The surface that this nanobody covers on phosphinothricin N-acetyltransferase from Enterobacteriaceae is mostly helical, with smaller contributions from a strand and nearby loops. All structures here are computed, and every outcome reflects a prediction about the interface rather than a measured affinity.

The target sequence is: MGKALLRYVIAWAETHGYRQLIAIVGDSNNEGSLKVHQQVGFTEIGALKDIGFKHGRWLDTVLLQRNLGEGNSTIPSDSGLVL

The starting nanobody sequence is: QVQLVESGGGLVQPGGSLRLSCAASGSTGSLDLMGWYRQAPGEQRESVASMLSFGATNYADSVKGRFTISRDNAKNTVALQMNSLKPEDTAVYYCHALDVKRDSNRNYWGQGTQVTVSS

Predicted structure:
């Protein structure tokens, strides 16, 4: 995913009231994708070990997360949208 | 450090037009998102229109076809052309900008400009 598209998704999600954004990178060896996510504020939170297989090797799926807006610092409204 | 200054509000009769403008100062580059919110008395602030730095737009259903957002990225300005105005459009209109950052996105708000649609 290109950096510009990722910035678009982040901006869209925050303006629509989302508090957390989760990203999934299906190939733990895709260091370019991981770096781009980190550059826009994602932090790696874990990996699903050996759940993919491509080109003769097992791959991890990496999970990343960032806060949006107020994050967990306020209580969500009773009309909030669940992702 | 980023300041937003709105202009162009006022009193207009139903069916009339207004053009709002907003200039951002203190930014070293293009802001990721610029747009307009409005708030009528007793109501929550609502999104009216927004535009990403590369041109994608979003409009509230209530204003589609009547309002048009535009940006000049080099000047960090955003404008809202409001046509076919209705009494329901009466509100304080706020310029908004969002810039994506590693630690936390930056949201900037203008002080607001009053738009009143009344005969």
């Amino acid at each position: 995913m290109g950096k510009a598209l990722l910035r678009y998704v982040i901006a869209w999600a925050e303006t629509h009231g989302y508090r957390q954004l989760i990203a999934i990178v299906g190939d733990s060896n895709n260091e370019g994708s991981l770096k781009v996510h980190q550059q826009v504020g994602f932090t790696e939170i874990g990996a699903l070990k050996d759940i993919g297989f491509k080109h003769g090797r097992w791959l991890d799926t990496v999970l990343l997360q960032r806060n949006l807006g107020e994050g967990n610092s306020t209580i969500p409204s009773d009309s909030g949208l669940v992702l | 450090q980023v300041q937003l200054v709105e202009s162009g509000g006022g009193l207009v009769q139903p069916g009339g037009s207004l053009r709002l403008s907003c200039a951002a100062s203190g930014s070293t580059g293009s802001l990721d998102l610029m747009g307009w919110y409005r708030q009528a008395p007793g109501e929550q602030r609502e999104s009216v229109a927004s535009m990403l730095s590369f041109g994608a737009t979003n409009y509230a259903d209530s204003v589609k076809g009547r309002f048009t957002i535009s940006r000049d990225n080099a000047k960090n300005t955003v404008a809202l052309q409001m046509n076919s105005l209705k009494p329901e459009d009466t509100a304080v209109y706020y310029c908004h900008a969002l810039d994506v950052k590693r630690d936390s996105n930056r949201n900037y708000w203008g002080q607001g400009t009053q738009v009143t649609v009344s005969s």

Residues are numbered sequentially along each chain, without an antibody numbering scheme. Every mutation is in the binder, and each variant is made from and compared with the running best, initially the starting design.

The first variant has phenylalanine in place of Asn105, in the binding loop CDR3. The starting design has no reliable pose, so the asparagine's contacts are unknown. After this mutation, the binder is predicted to bind more loosely. The variant cannot be placed reliably either, which leaves the result unexplained, and Asn105 stays.

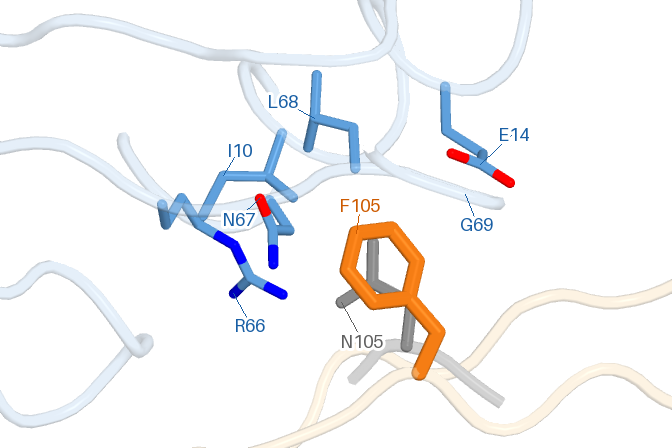
Phenylalanine (orange) in place of Asn105 (gray), with target residues in blue, including Ile10, Glu14 and Arg66. Dashes in these pictures mark polar contacts in a single prediction; the text counts only contacts that most of the models share.

Next comes glycine in place of the neighboring Ser104, whose contacts are also unknown. The computed verdict is a gain, and this becomes the running best. The binder now has a defined pose, in which Gly104 only grazes target Arg66. Glycine allows backbone angles that other residues resist, so the benefit may lie in the shape of the loop.

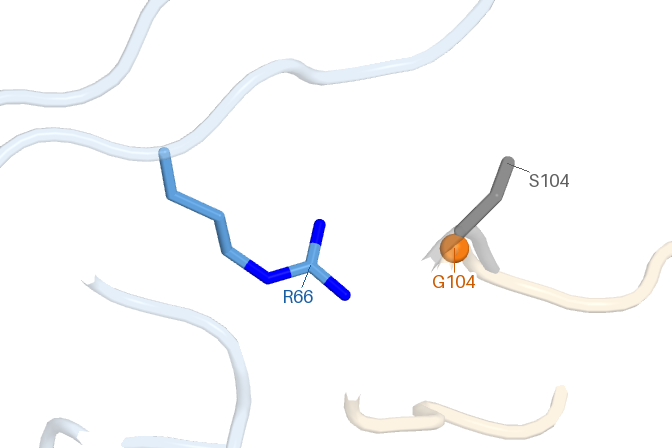
Glycine in place of Ser104, beside target Arg66.

In CDR2, Leu52 rests against target Tyr8. If phenylalanine is introduced in place of Leu52, binding is expected to improve. Phe52 keeps the contact and also reaches target Ala11, suggesting that a broad, flat ring covers this helix face more fully. It is carried forward with Gly104.

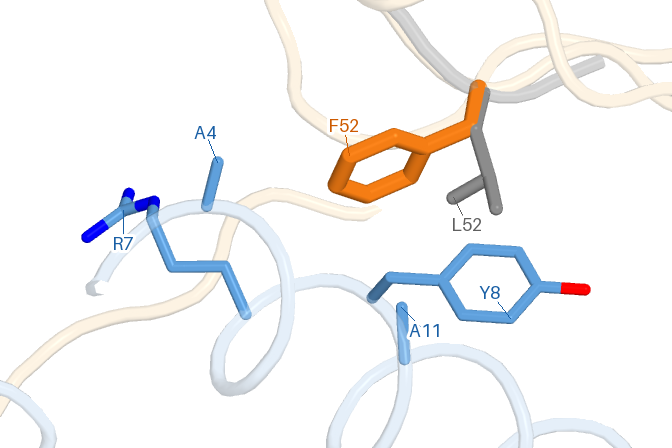
Phenylalanine in place of Leu52, with target Ala4, Arg7, Tyr8 and Ala11.

The same loop then receives asparagine in place of Phe54, which lies against target Ala4, and glutamate in place of Asn58, which has no stable partner. After both mutations, the binder is predicted to bind much more tightly, and both enter the running best. Asn54 sits against target Tyr8, and Glu58 hydrogen-bonds to target Trp12 and His16, although binder Lys101 loses a backbone hydrogen bond to target Arg66. Glutamate's longer reach plausibly brings an acceptor to the ring NH groups, but this comparison cannot divide the credit.

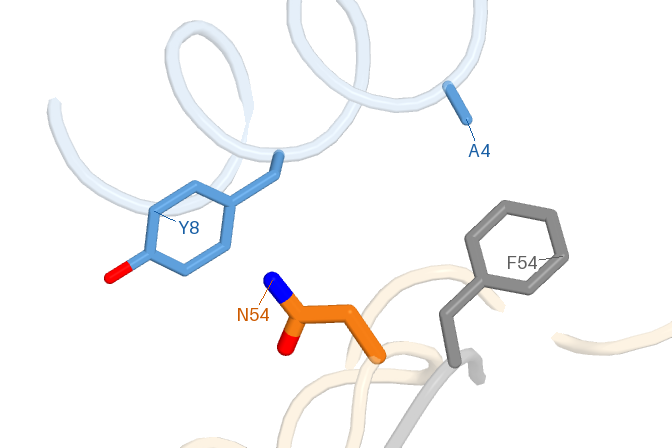
Asparagine in place of Phe54, with target Ala4 and Tyr8.

Tyrosine in place of Asn107 alters a CDR3 residue that hydrogen-bonds to target Glu14. The computed verdict is a large loss, so Asn107 stays. Tyr107 still bonds to Glu14 and also leans on it. Elsewhere, binder Lys101 regains its bond to target Arg66, while binder Val100 loses its packing against target Arg7. The bulky ring may shift the loop, buying local contact at a cost further along.

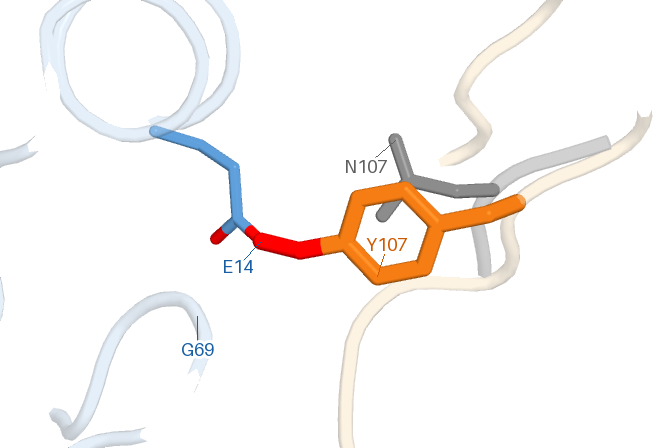
Tyrosine in place of Asn107, with target Glu14 and Gly69.

Binder Glu58 hydrogen-bonds to target Trp12 and His16. If phenylalanine is introduced in its place, binding is expected to weaken greatly. Phe58 finds no lasting contact, and binder Arg102 comes away from target Gln39. Although Trp12 and His16 are aromatic, they appear to need a polar partner here. Glu58 is retained.

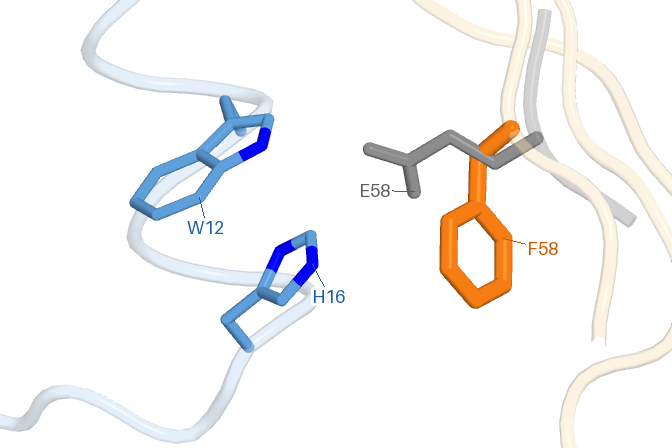
Phenylalanine in place of Glu58, with target Trp12 and His16.

Another variant combines phenylalanine in place of Leu98, which packs against target Ala11 and Glu14, with serine in place of Arg102, which lies along target Gln39. After these mutations, predicted binding is much looser, and neither is kept. Phe98 has the same partners as leucine, Ser102 merely skims target Gln38 through Gly41, and binder Val100 gains contact with target Val40. Either the loss of arginine's reach or the bulk of the ring could be responsible.

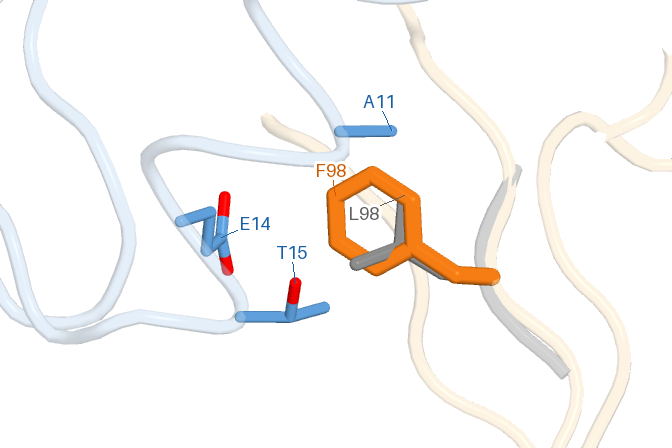
Phenylalanine in place of Leu98, with target Ala11, Glu14 and Thr15.

In the running best, Asn105 packs against target Glu14 and hydrogen-bonds to both it and target Arg66. For histidine in place of Asn105, the computed verdict is a large loss. The variant has no dependable pose and is set aside. Asparagine's small amide can donate to an acid while accepting from an arginine, and a ring probably cannot match that geometry.

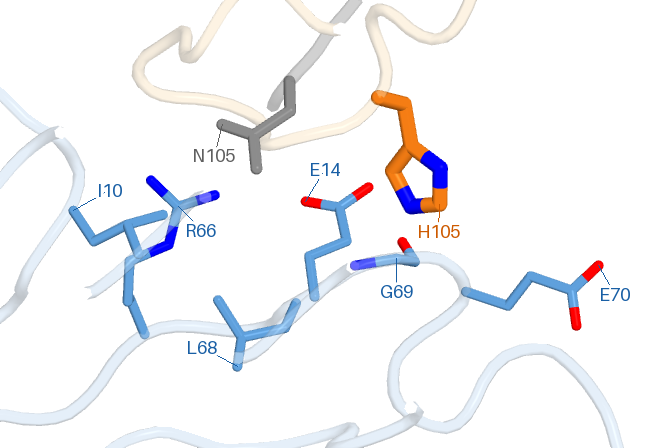
Histidine in place of Asn105, with target residues including Ile10, Glu14 and Arg66.

In CDR1, Leu33 rests on target Thr15. If aspartate is introduced in place of Leu33, binding is expected to weaken sharply. No convincing pose emerges. A likely reason is that aspartate removes nonpolar contact and puts a charge where it would be partly shielded from water. Leu33 stays.

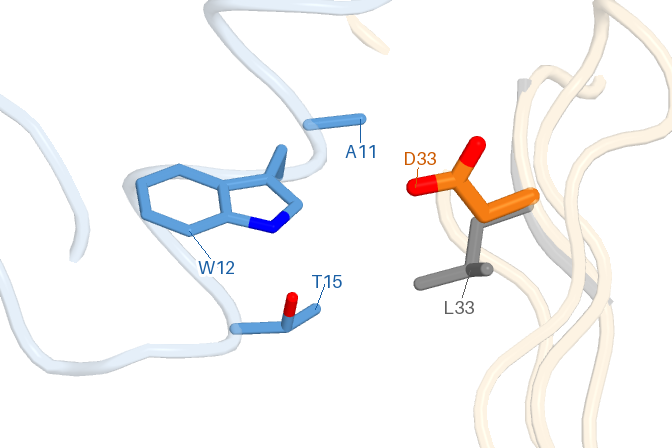
Aspartate in place of Leu33, overlaid on the earlier pose, with target Ala11, Trp12 and Thr15.

Phenylalanine in place of Glu58 is now paired with aspartate in place of Asn105. The old residues bond to target Trp12 and His16 and to target Glu14 and Arg66, respectively. After both mutations, the binder is predicted to bind far more loosely, and the pair is dropped. The pose becomes uncertain. Aspartate lacks the amide donor and may repel Glu14, but Phe58 is already costly alone, so aspartate's share is unclear.

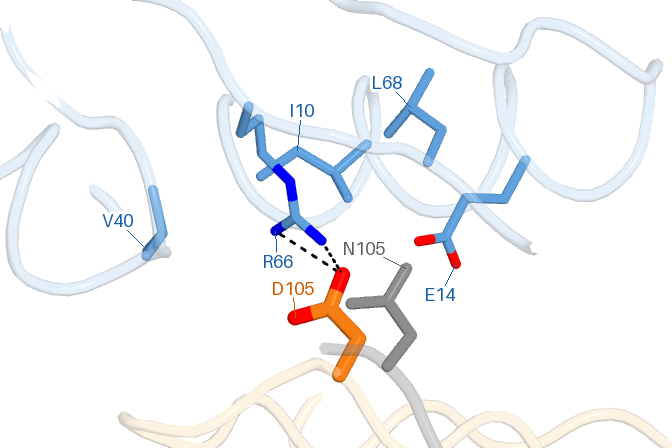
Aspartate in place of Asn105, with target residues including Glu14, Val40 and Arg66.

Tyrosine in place of Asn105 again changes the link between target Glu14 and Arg66. The computed verdict is a large loss, and the running best stands. With no trustworthy pose, the cause must be inferred: the hydroxyl can donate and accept hydrogen bonds, but probably sits too far from the backbone to replace the amide.

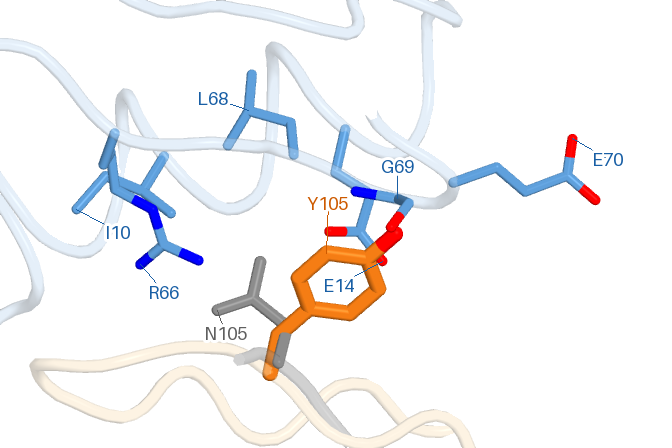
Tyrosine in place of Asn105, overlaid on the earlier pose, with target residues including Glu14, Arg66 and Leu68.

The next variant has threonine in place of Leu98 and tryptophan in place of Val100. The leucine touches target Ala11 and Glu14, while the valine packs against target Arg7 and Ile10 and makes a backbone hydrogen bond to Arg7. If both mutations are introduced, binding is expected to weaken greatly. The binder cannot be placed with confidence. Threonine may underfill one site or tryptophan crowd the other, and neither is carried forward.

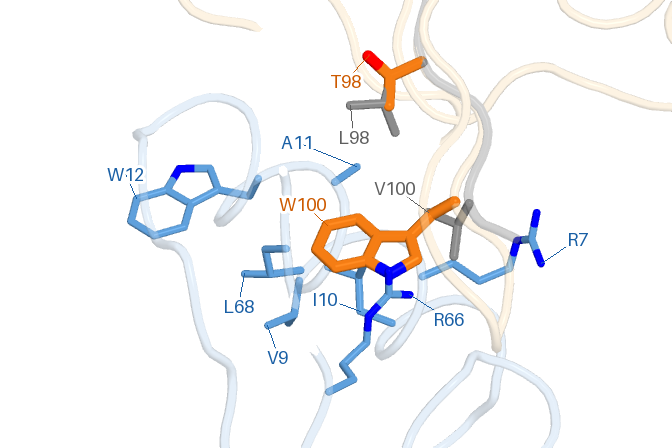
Tryptophan in place of Val100 and threonine in place of Leu98, overlaid on the earlier pose, with target residues including Arg7, Ile10 and Ala11.

Glycine in place of Phe52 is tried with leucine in place of Val100. In the running best, the ring covers target Tyr8, Ala11 and Trp12, and the valine meets target Arg7 and Ile10. After these mutations, predicted binding is much looser, so both are discarded. No reliable pose remains. Removing the ring is an obvious suspect, though the longer leucine may also fit poorly.

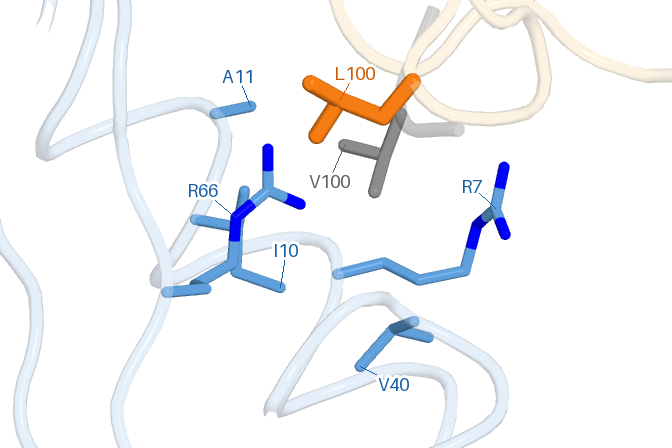
Leucine in place of Val100, overlaid on the earlier pose, with target residues including Arg7, Ile10 and Val40.

Histidine in place of Leu98 changes only the residue lying against target Ala11 and Glu14. The computed verdict is a large loss, and Leu98 stays. The pose is unresolved, but a polar ring plausibly suits alanine's methyl group less well. The paired variants with phenylalanine and threonine are also consistent with a preference for leucine's size and aliphatic shape.

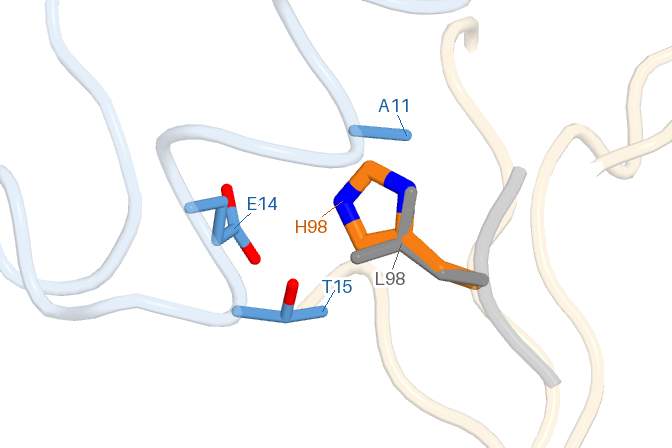
Histidine in place of Leu98, overlaid on the earlier pose, with target Ala11, Glu14 and Thr15.

Binder Lys101 lightly touches target Val40 and Arg66, while Asn105 bridges target Glu14 and Arg66. If glutamine is introduced in place of both Lys101 and Asn105, binding is expected to weaken sharply. Gln101 keeps the light contacts, but Gln105 has no persistent partner. This suggests that even one extra methylene misplaces the amide, although losing lysine's charge may contribute. Neither mutation is kept.

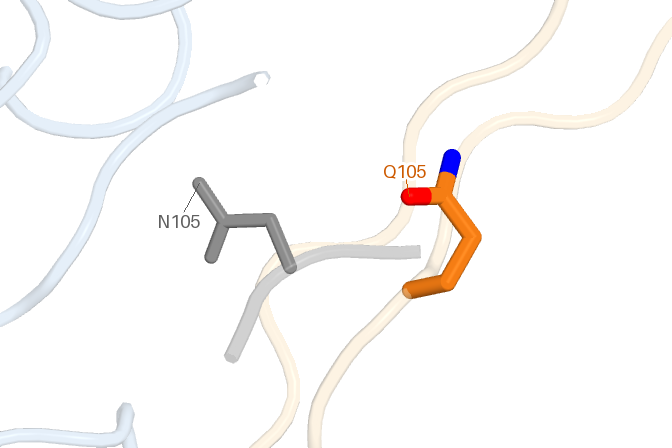
Glutamine in place of Asn105, with the old binder overlaid on the new pose and no target residue near enough to draw.

Tryptophan in place of Phe52 is combined with valine in place of Gly104. The phenylalanine covers target Tyr8, Ala11 and Trp12, and the glycine grazes target Arg66. After these mutations, the binder is predicted to bind more loosely, and the running best stands. Trp52 keeps both aromatic partners but loses Ala11, and Val104 makes no stable contact. Binder Asn54 leaves target Tyr8, while binder Lys101 regains its backbone bond to Arg66. An oversized ring or a less pliable loop could explain the result.

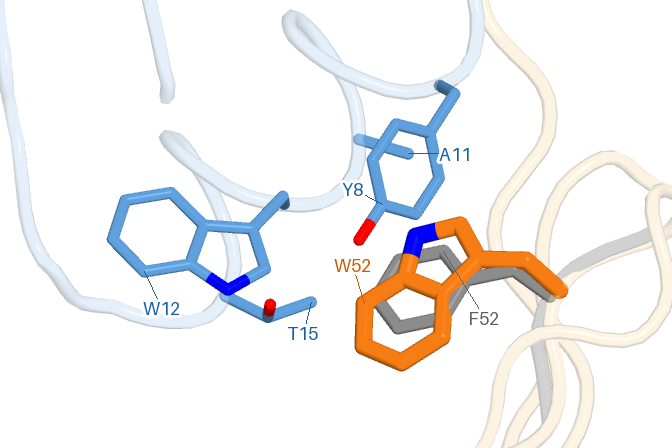
Tryptophan in place of Phe52, with target Tyr8, Ala11, Trp12 and Thr15.

Glycine in place of Asp32 changes a CDR1 residue that packs against target Arg7 and forms a salt bridge with it. The computed verdict is a large loss, so Asp32 stays. The variant has no clear pose. The missing charge pair is the likely cause, though a more flexible loop may add to the cost.

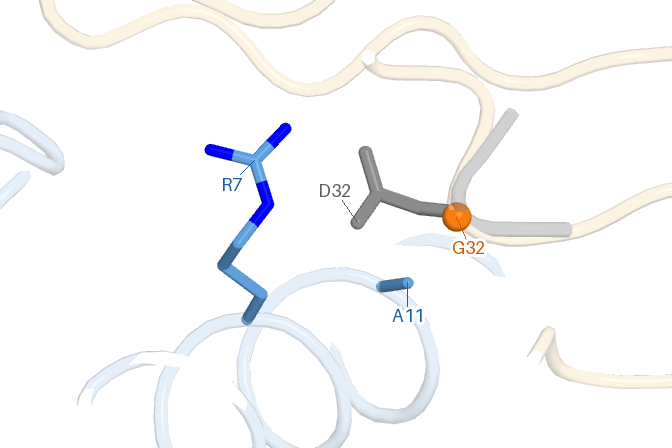
Glycine in place of Asp32, overlaid on the earlier pose, with target Arg7 and Ala11.

The best design overall has phenylalanine in place of Leu52, asparagine in place of Phe54, glutamate in place of Asn58 and glycine in place of Ser104. It is predicted to bind far better than the starting design, with moderate confidence in the modelled interface.

Its sequence is: QVQLVESGGGLVQPGGSLRLSCAASGSTGSLDLMGWYRQAPGEQRESVASMFSNGATEYADSVKGRFTISRDNAKNTVALQMNSLKPEDTAVYYCHALDVKRDGNRNYWGQGTQVTVSS

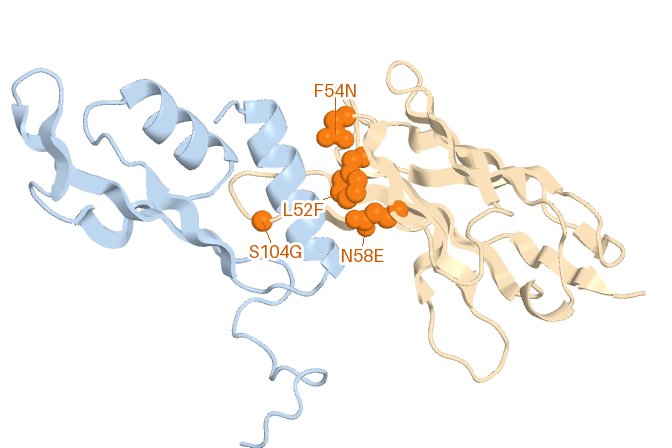
The whole complex, with the target pale blue, the binder pale orange and the side chains that differ from the start as orange spheres.

The predictions favor a binder that covers the target helix from Arg7 to His16 with well-fitted nonpolar side chains. Binder Phe52 lies over target Tyr8, Ala11 and Trp12, while the aliphatic Leu33, Leu98 and Val100 meet target Thr15, Ala11 and Ile10, respectively. Binder Asn54 and Ala56 add packing at target Tyr8, and the long Arg102 reaches target Gln39.

Around this patch, they favor closely matched polar groups on the binder: Asp32 and Asp99 for target Arg7, Glu58 for target Trp12 and His16, and the short amides of Asn105 and Asn107 for target Glu14. Asn105 also bonds to target Arg66, and glycine is preferred beside it at position 104. The predictions argue against removing the acids at binder positions 32 and 58, putting polar groups at 33 or 98, and enlarging the asparagines at 105 and 107, even when the larger side chain adds a contact.